Shaping a minibinder for the ATP synthase epsilon chain

The surface the binder covers is a stretch of beta strands and adjoining loops, with hydrophobic side chains lying among polar and acidic ones. It belongs to our target, the ATP synthase epsilon chain from Bifidobacteriaceae.

Target sequence: MASEKPTMKVNIVAADRPIWSGTAYSVIIPASNGQMGILPEHEPVLTVIEHGSVRVKSTSGHQHVFTVTDGFAAFDSNSLTVAVERCTDDEEPQDAADSGASAGSGASADAE

Starting binder, a helical design of 67 residues: SMSFIRLFKRFIRSNKDPLKYIQKMRKVVRAYQKGGDPEEVLKKLKKELPELKDEIEELEKEYKESQ

Computed backbone of the complex, before any changes:
């Protein structure tokens, strides 16, 4: 019987919109002294976030990379909140469009 | 006992107005990082965000009652 890996809750928001939420095995944030890793059951943290990447190892099996600007992160009670002024990883046309063209092709048209 | 960070996280998640003020919130978070003194952080929060005075006073009340 395989042992269960610990997980944590993650909520990433920008000033103007939600970015991502779900459960994760780990998150790396661009803190002021460099990259900081957050694991399940990590001690409480309240820190500023600098320009850089937020990397999420999701329990869904995907690894998400969000390019963010100025923000902060708060971790407590096995739950991470990342609030940033702006996120530019929503859809990068050069790289994401080449590999994800079919992913965006029918979303709104199919619904109605 | 309830930690300041837990209450702070609840404040920013339960009220959409704090997200309009991310740069001011960063100033407050920096103050926390320098000393980790919740009373000084709450004082700075009230100074930076007078628009949210009622919400901040509620946060302060909950923090003091949890000590």
């Amino acid at each position: 019987m395989a042992s269960e890996k610990p997980t944590m809750k993650v909520n990433i928001v920008a000033a103007d919109r939600p970015i991502w939420s779900g459960t994760a095995y780990s998150v790396i944030i661009p803190a002021s002294n460099g990259q900081m890793g957050i694991l399940p059951e990590h001690e409480p943290v309240l820190t500023v976030i600098e320009h850089g990447s937020v990397r999420v190892k999701s329990t869904s099996g995907h690894q998400h990379v969000f390019t963010v600007t100025d923000g902060f992160a708060a971790f407590d009670s096995n739950s991470l909140t990342v609030a940033v002024e702006r996120c530019t990883d929503d859809e990068e046309p050069q790289d994401a469009a080449d590999s994800g063209a079919s992913a965006g092709s029918g979303a709104s048209a199919d619904a109605e | 006992s309830m930690s300041f960070i837990r209450l702070f996280k609840r404040f920013i998640r339960s009220n959409k107005d704090p997200l309009k003020y991310i740069q001011k919130m960063r100033k407050v978070v920096r103050a926390y990082q320098k000393g980790g003194d919740p009373e000084e952080v709450l004082k700075k929060l009230k100074k930076e965000l007078p628009e949210l005075k009622d919400e901040i006073e509620e946060l302060e009340k909950e923090y003091k009652e949890s000590q």

Every structure and outcome here comes from computation, with nothing measured by experiment. Each trial makes one or more swaps in the binder and is compared with the baseline, the best design so far.

1. What happens with L19→K/R30→P/Y32→S? Loop residue L19 touches target V13, while in helix 2, R30 grazes target V48 and Y32 rests against target L46. Computed binding goes down sharply. The binder sits differently, and none of the new residues keeps a steady contact. Lost hydrophobic packing and a proline that strains the helix could both contribute.

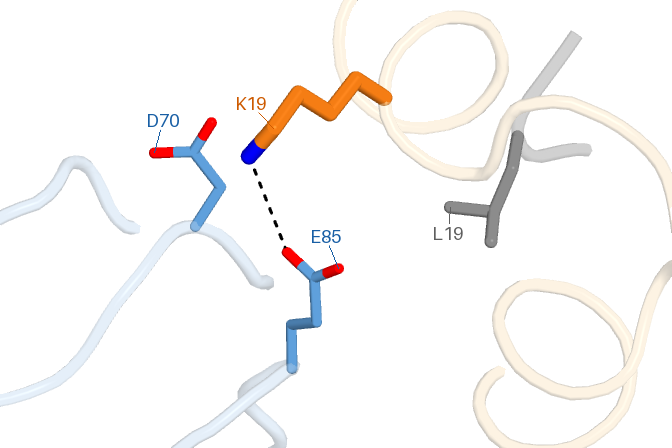
L19→K near target D70 and E85, with the old binder overlaid on the new pose; old side chains are gray, new ones orange and target residues blue. Each close-up shows one of several predicted models, with close polar atoms joined by dashes; a bond that most other predictions lack is treated as absent in the text.

2. What about Y32→F alone, removing the hydroxyl from the ring that meets target L46? Predicted binding is greatly reduced. Phenylalanine still reaches L46, but binder R6 loses target D76 and binder I22 loses target A83. The local contacts do not explain so large an effect.

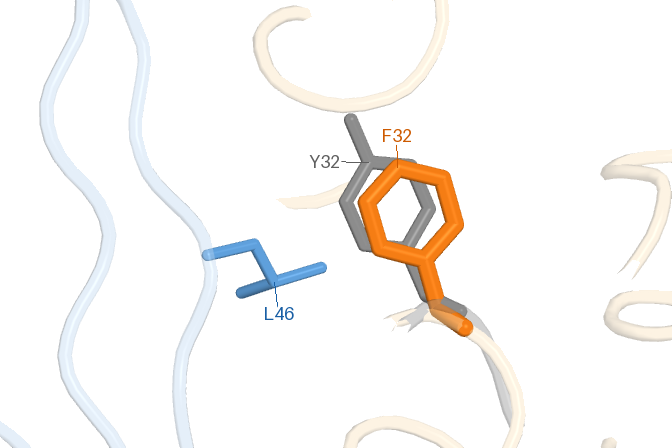
Y32→F beside target L46.

3. How does K9→I fare in helix 1, where lysine touches target A74 and hydrogen-bonds to the backbone of target D76 and S79? Predicted binding is improved, and this becomes the baseline. Isoleucine lies against target L46, A74 and D76, while binder R6 gains a salt bridge to D76. A branched hydrophobic side chain probably suits the nonpolar patch around L46 and A74.

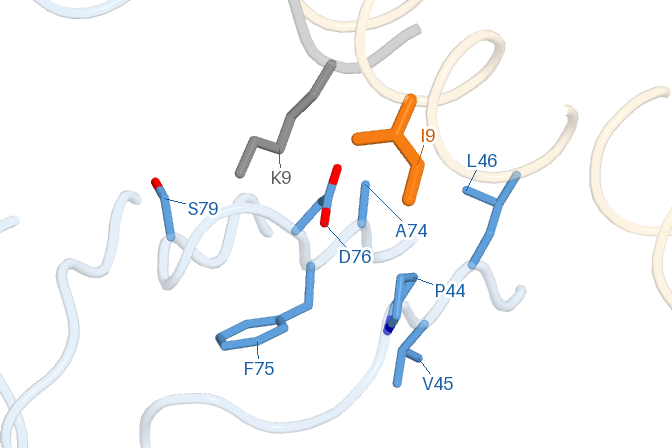
K9→I with target L46, A74, D76, S79 and their neighbours.

4. What would you expect from I9→V/I22→F/R26→Q? I9 occupies that patch. In helix 2, I22 touches target A15, A83 and V84, and R26 bonds to the target backbone and forms salt bridges with target E50 and D70. Computed binding goes down steeply, and the binder cannot be placed reliably. Crowding by phenylalanine or the loss of charge may matter, but no swap can be singled out.

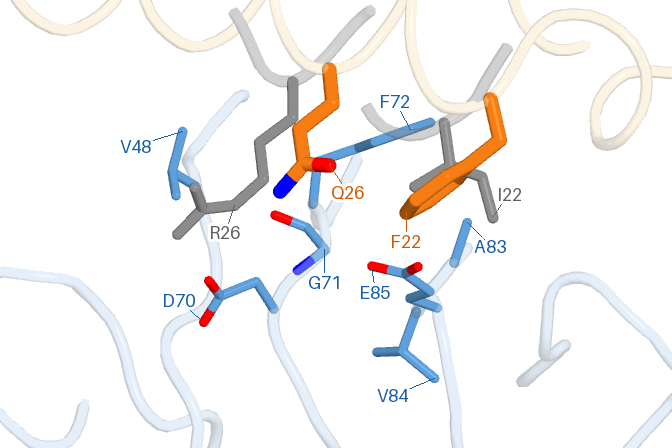
I22→F/R26→Q with target residues including V48, D70, A83 and V84.

5. What does I5→E do to a helix 1 position that touches target P44, V45 and L46? Predicted binding is essentially unchanged, so the baseline stays. Glutamate only brushes P44 and L46, while binder I9 picks up target F75 and binder R13 rearranges its contacts. These adjustments may offset the lost packing.

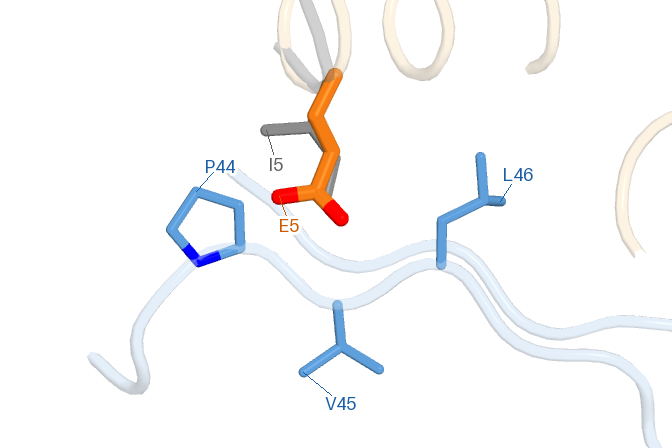
I5→E beside target P44, V45 and L46.

6. And Q23→M, replacing a helix 2 residue that hydrogen-bonds to target E85? Computed binding stays about level, and the swap is not kept. Methionine lies against target D70 and E85, suggesting that simple contact can stand in for this hydrogen bond.

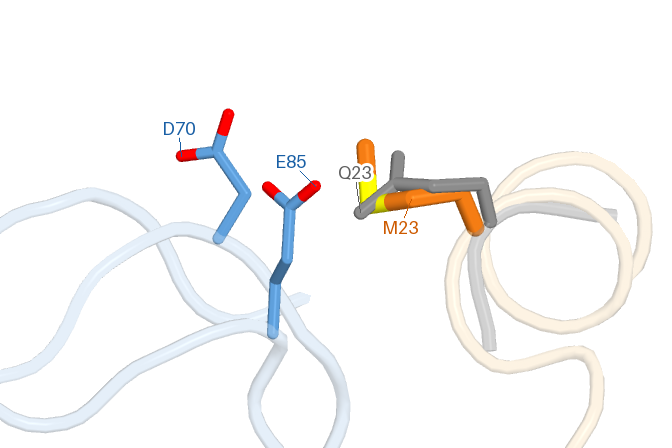
Q23→M beside target D70 and E85.

7. Where does F8→E/I12→S/L19→Q take us? In helix 1, F8 touches target L46 and I12 touches target L46 and F72; L19 meets target V13 and A15. Predicted binding is greatly reduced. The binder shifts, E8 only grazes target N11, S12 has no lasting contact, and Q19 retains A15. Putting polar groups over a hydrophobic surface is the likely cost, though we cannot divide it among the swaps.

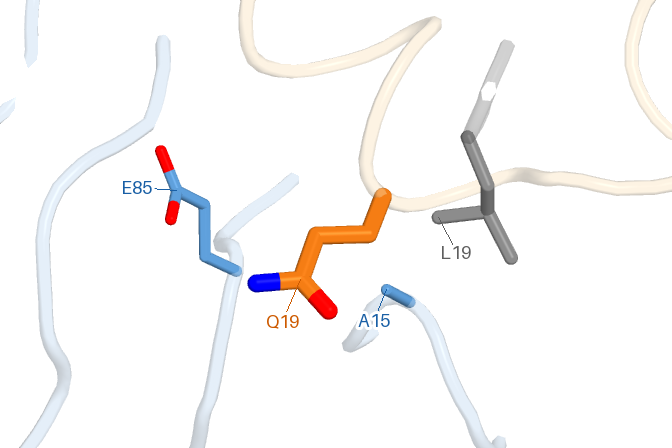
L19→Q near target A15 and E85, with the old binder overlaid on the new pose.

8. What follows from R26→H/V29→M/R30→Y, all in helix 2? R26 bonds to the backbone of target I49 and G71, both arginines pair with target E50, and V29 sits against target L46, T47, V48 and F72. Computed binding goes down a long way, and no dependable pose emerges. Perhaps methionine is too long for the space, or the acidic surface is poorly matched without both arginines.

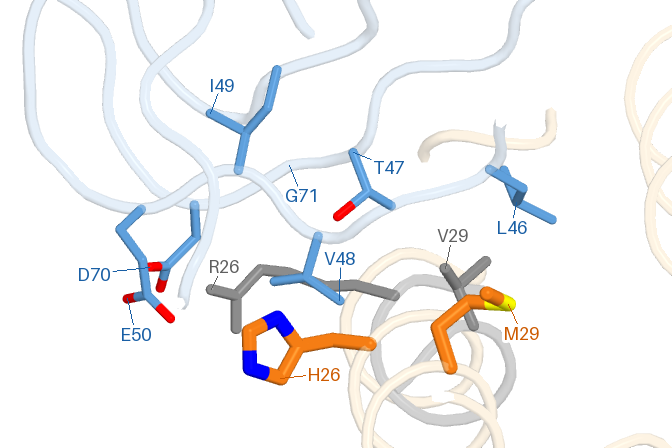
R26→H/V29→M with target L46 through E50, D70 and G71.

9. How about K16→L/L19→H/L42→I? Neither K16 in the loop nor L42 in helix 3 touches the target consistently, while L19 meets target V13 and A15. Computed binding goes up, and all three swaps enter the baseline. L16 reaches target A83, and H19 hydrogen-bonds to the backbone of target A15 and touches target D16. Since I42 makes no regular contact, the loop swaps are the likelier cause, though neither is tested alone.

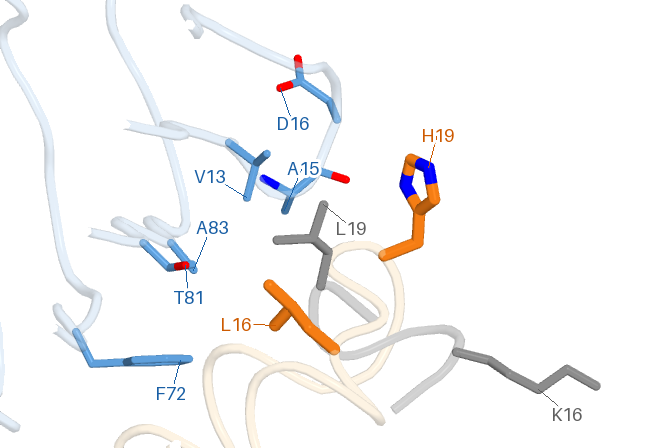
K16→L/L19→H near target V13, A15, D16 and A83, with the old binder overlaid on the new pose.

10. What comes of I9→R, at the position facing target L46, A74 and D76? Predicted binding is reduced by a wide margin. Arginine instead touches target S79 and hydrogen-bonds to target T81, and binder I12 loses L46. Like the original lysine, it seems to reach for polar partners and leave the hydrophobic patch less well covered.

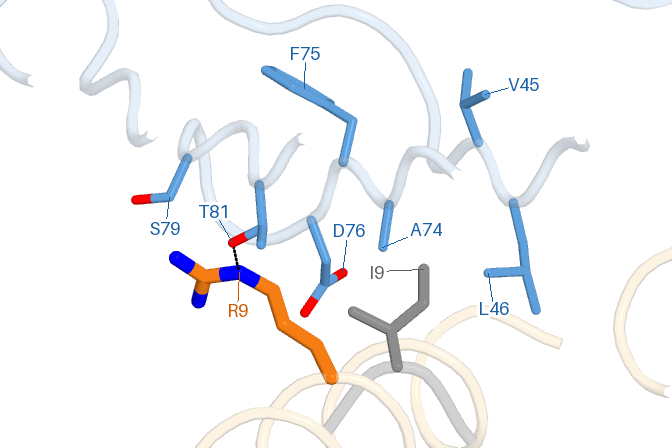
I9→R with target residues including L46, A74, S79 and T81.

11. What is your guess for R13→K/H19→L/R26→L? R13, in helix 1, hydrogen-bonds to target T81 and the backbone of target A74, D76 and S79. H19 holds target A15 and D16, and R26 bonds to target I49, G71 and E50. Computed binding goes down heavily. K13 keeps only the S79 hydrogen bond, L19 touches A15, and L26 lies against target D70, G71 and F72. Losing polar bonds in several places at once may be responsible.

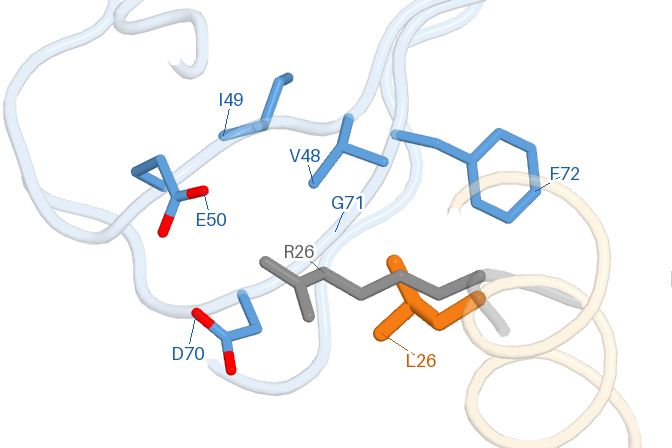
R26→L with target V48 through E50 and D70 through F72.

12. What, then, of R26→L alone, replacing that same partner of target I49, G71 and E50? Predicted binding is roughly unchanged, and the baseline keeps arginine. Leucine meets target V48, D70, G71 and F72, while binder R30 gains a salt bridge to D70, which may compensate. This swap by itself therefore does not account for the previous result.

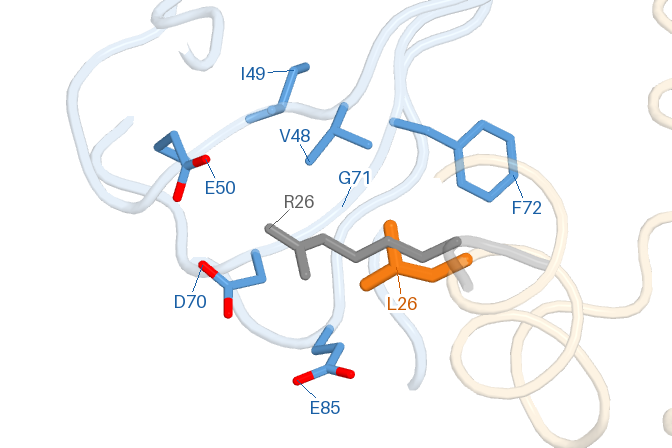
R26→L with target residues including V48, E50, D70 and F72.

13. How does the design respond to R13→K/Q23→R/Q33→L? R13 has its hydrogen-bond network, Q23 bonds to target E85, and Q33 in helix 2 bonds to target T47 and the backbone of target V48. Computed binding hardly moves, so nothing is carried forward. K13 keeps backbone bonds to target D76 and S79, R23 forms a salt bridge with E85, and L33 touches target L46 and T47. Each seems a workable substitute, though gains could be masking losses.

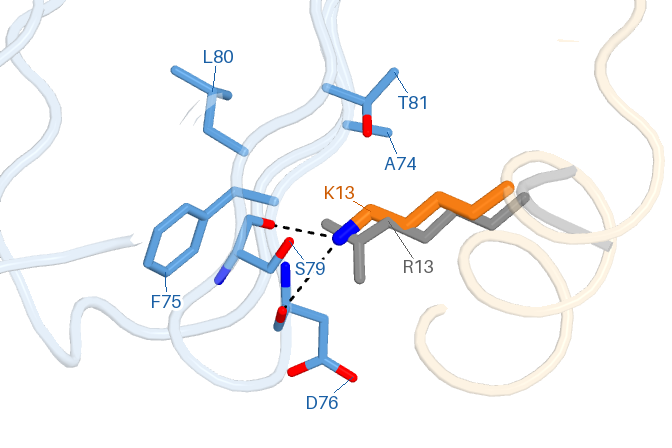
R13→K with target residues including A74, D76, S79 and T81.

14. What does Q23→P bring, putting proline in place of the hydrogen-bond partner of target E85? Predicted binding is about the same, and the baseline stands. Proline still touches E85, and binder I22 now does too. The position lies near the start of helix 2, where proline is probably easier to accommodate.

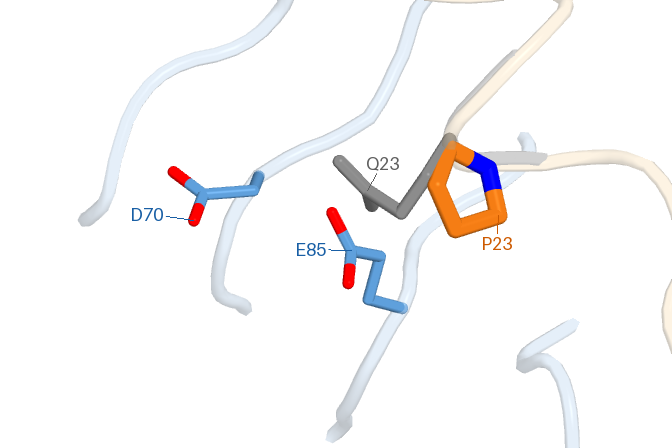
Q23→P beside target D70 and E85.

15. What happens with I9→S/R13→K/Q23→E? I9 covers target L46, A74 and D76, R13 bonds to the nearby backbone, and Q23 bonds to target E85. Computed binding goes down. Serine retains only D76, and K13 forms a salt bridge with D76 while binder R6 loses its own. E23 bonds to E85 through its backbone but brings like charges together. Lost hydrophobic cover and repulsion are both plausible causes.

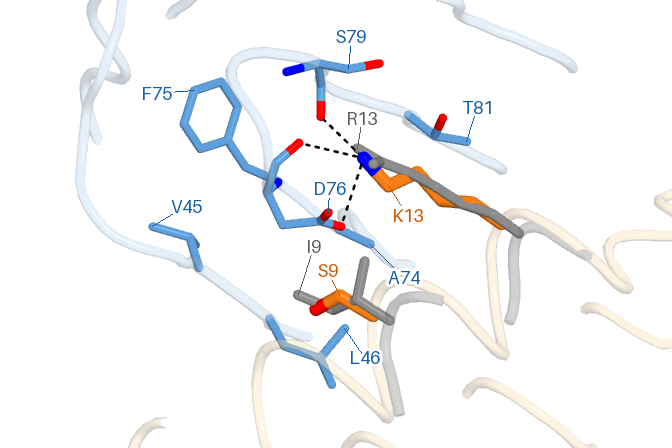
I9→S/R13→K with target residues including L46, A74, D76 and T81.

16. And R6→H, where the helix 1 arginine touches target P44 and forms a salt bridge with target D76? Predicted binding is practically unchanged, and R6 stays. Histidine keeps only the P44 contact, suggesting that this salt bridge contributes little.

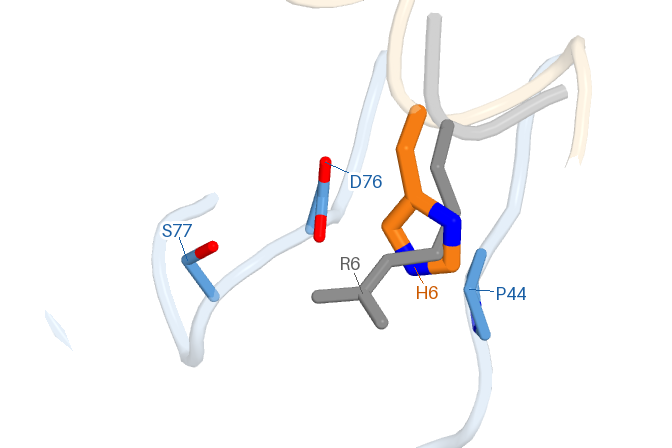
R6→H beside target P44, D76 and S77.

17. What would you expect from L16→A/R30→H/Y32→K, at positions touching target A83, V48 and L46 respectively? Predicted binding is reduced. H30 still meets V48, but A16 makes no lasting contact and K32 only skims L46. Thinner packing at binder positions 16 and 32 is the likely reason, although their shares cannot be separated.

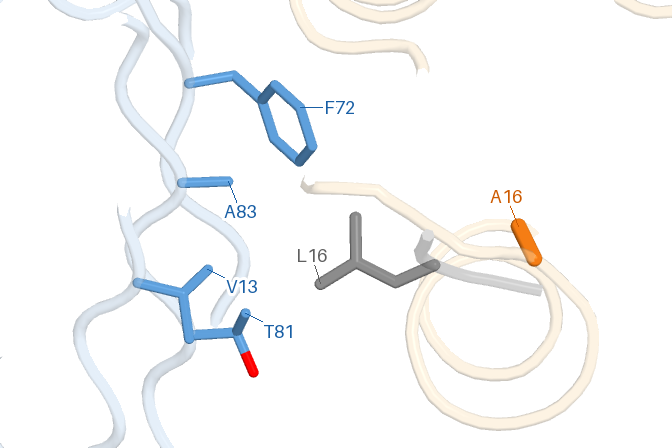
L16→A with target V13, F72, T81 and A83.

The best design overall is the baseline from trial 9. It carries K9→I/K16→L/L19→H/L42→I, its predicted binding is improved over the start, and its interface is modelled with confidence.

Final sequence: SMSFIRLFIRFIRSNLDPHKYIQKMRKVVRAYQKGGDPEEVIKKLKKELPELKDEIEELEKEYKESQ

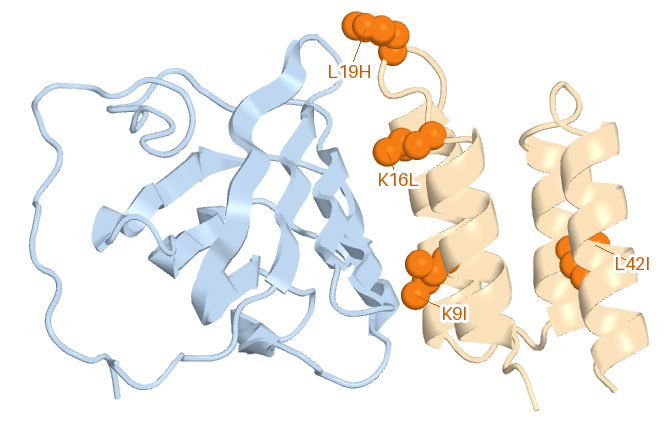
The final complex, with the target pale blue, the binder pale orange and side chains that differ from the start as orange spheres.

So what does this target want? The predictions favor hydrophobic cover over target L46, F72 and A74, supplied by binder F8, I9, I12, M25 and V29. Position 9 gives the clearest lesson, with isoleucine preferred to lysine or arginine. Position 32 favors tyrosine even over phenylalanine, for reasons that remain unclear. In the loop, L16 and H19 are favored as part of a group, reaching target A83 and the backbone of target A15 alongside binder I22.

Around this core, binder R13, R26 and Q33 supply hydrogen bonds, and there is more latitude: positions 5, 6, 23 and 26 each accept a single swap with little change in predicted binding. The predictions argue against charged or small polar side chains over the hydrophobic patch and against shedding several polar anchors together. More tentatively, they also discourage extra bulk at positions 22 and 29 and a proline deep within helix 2.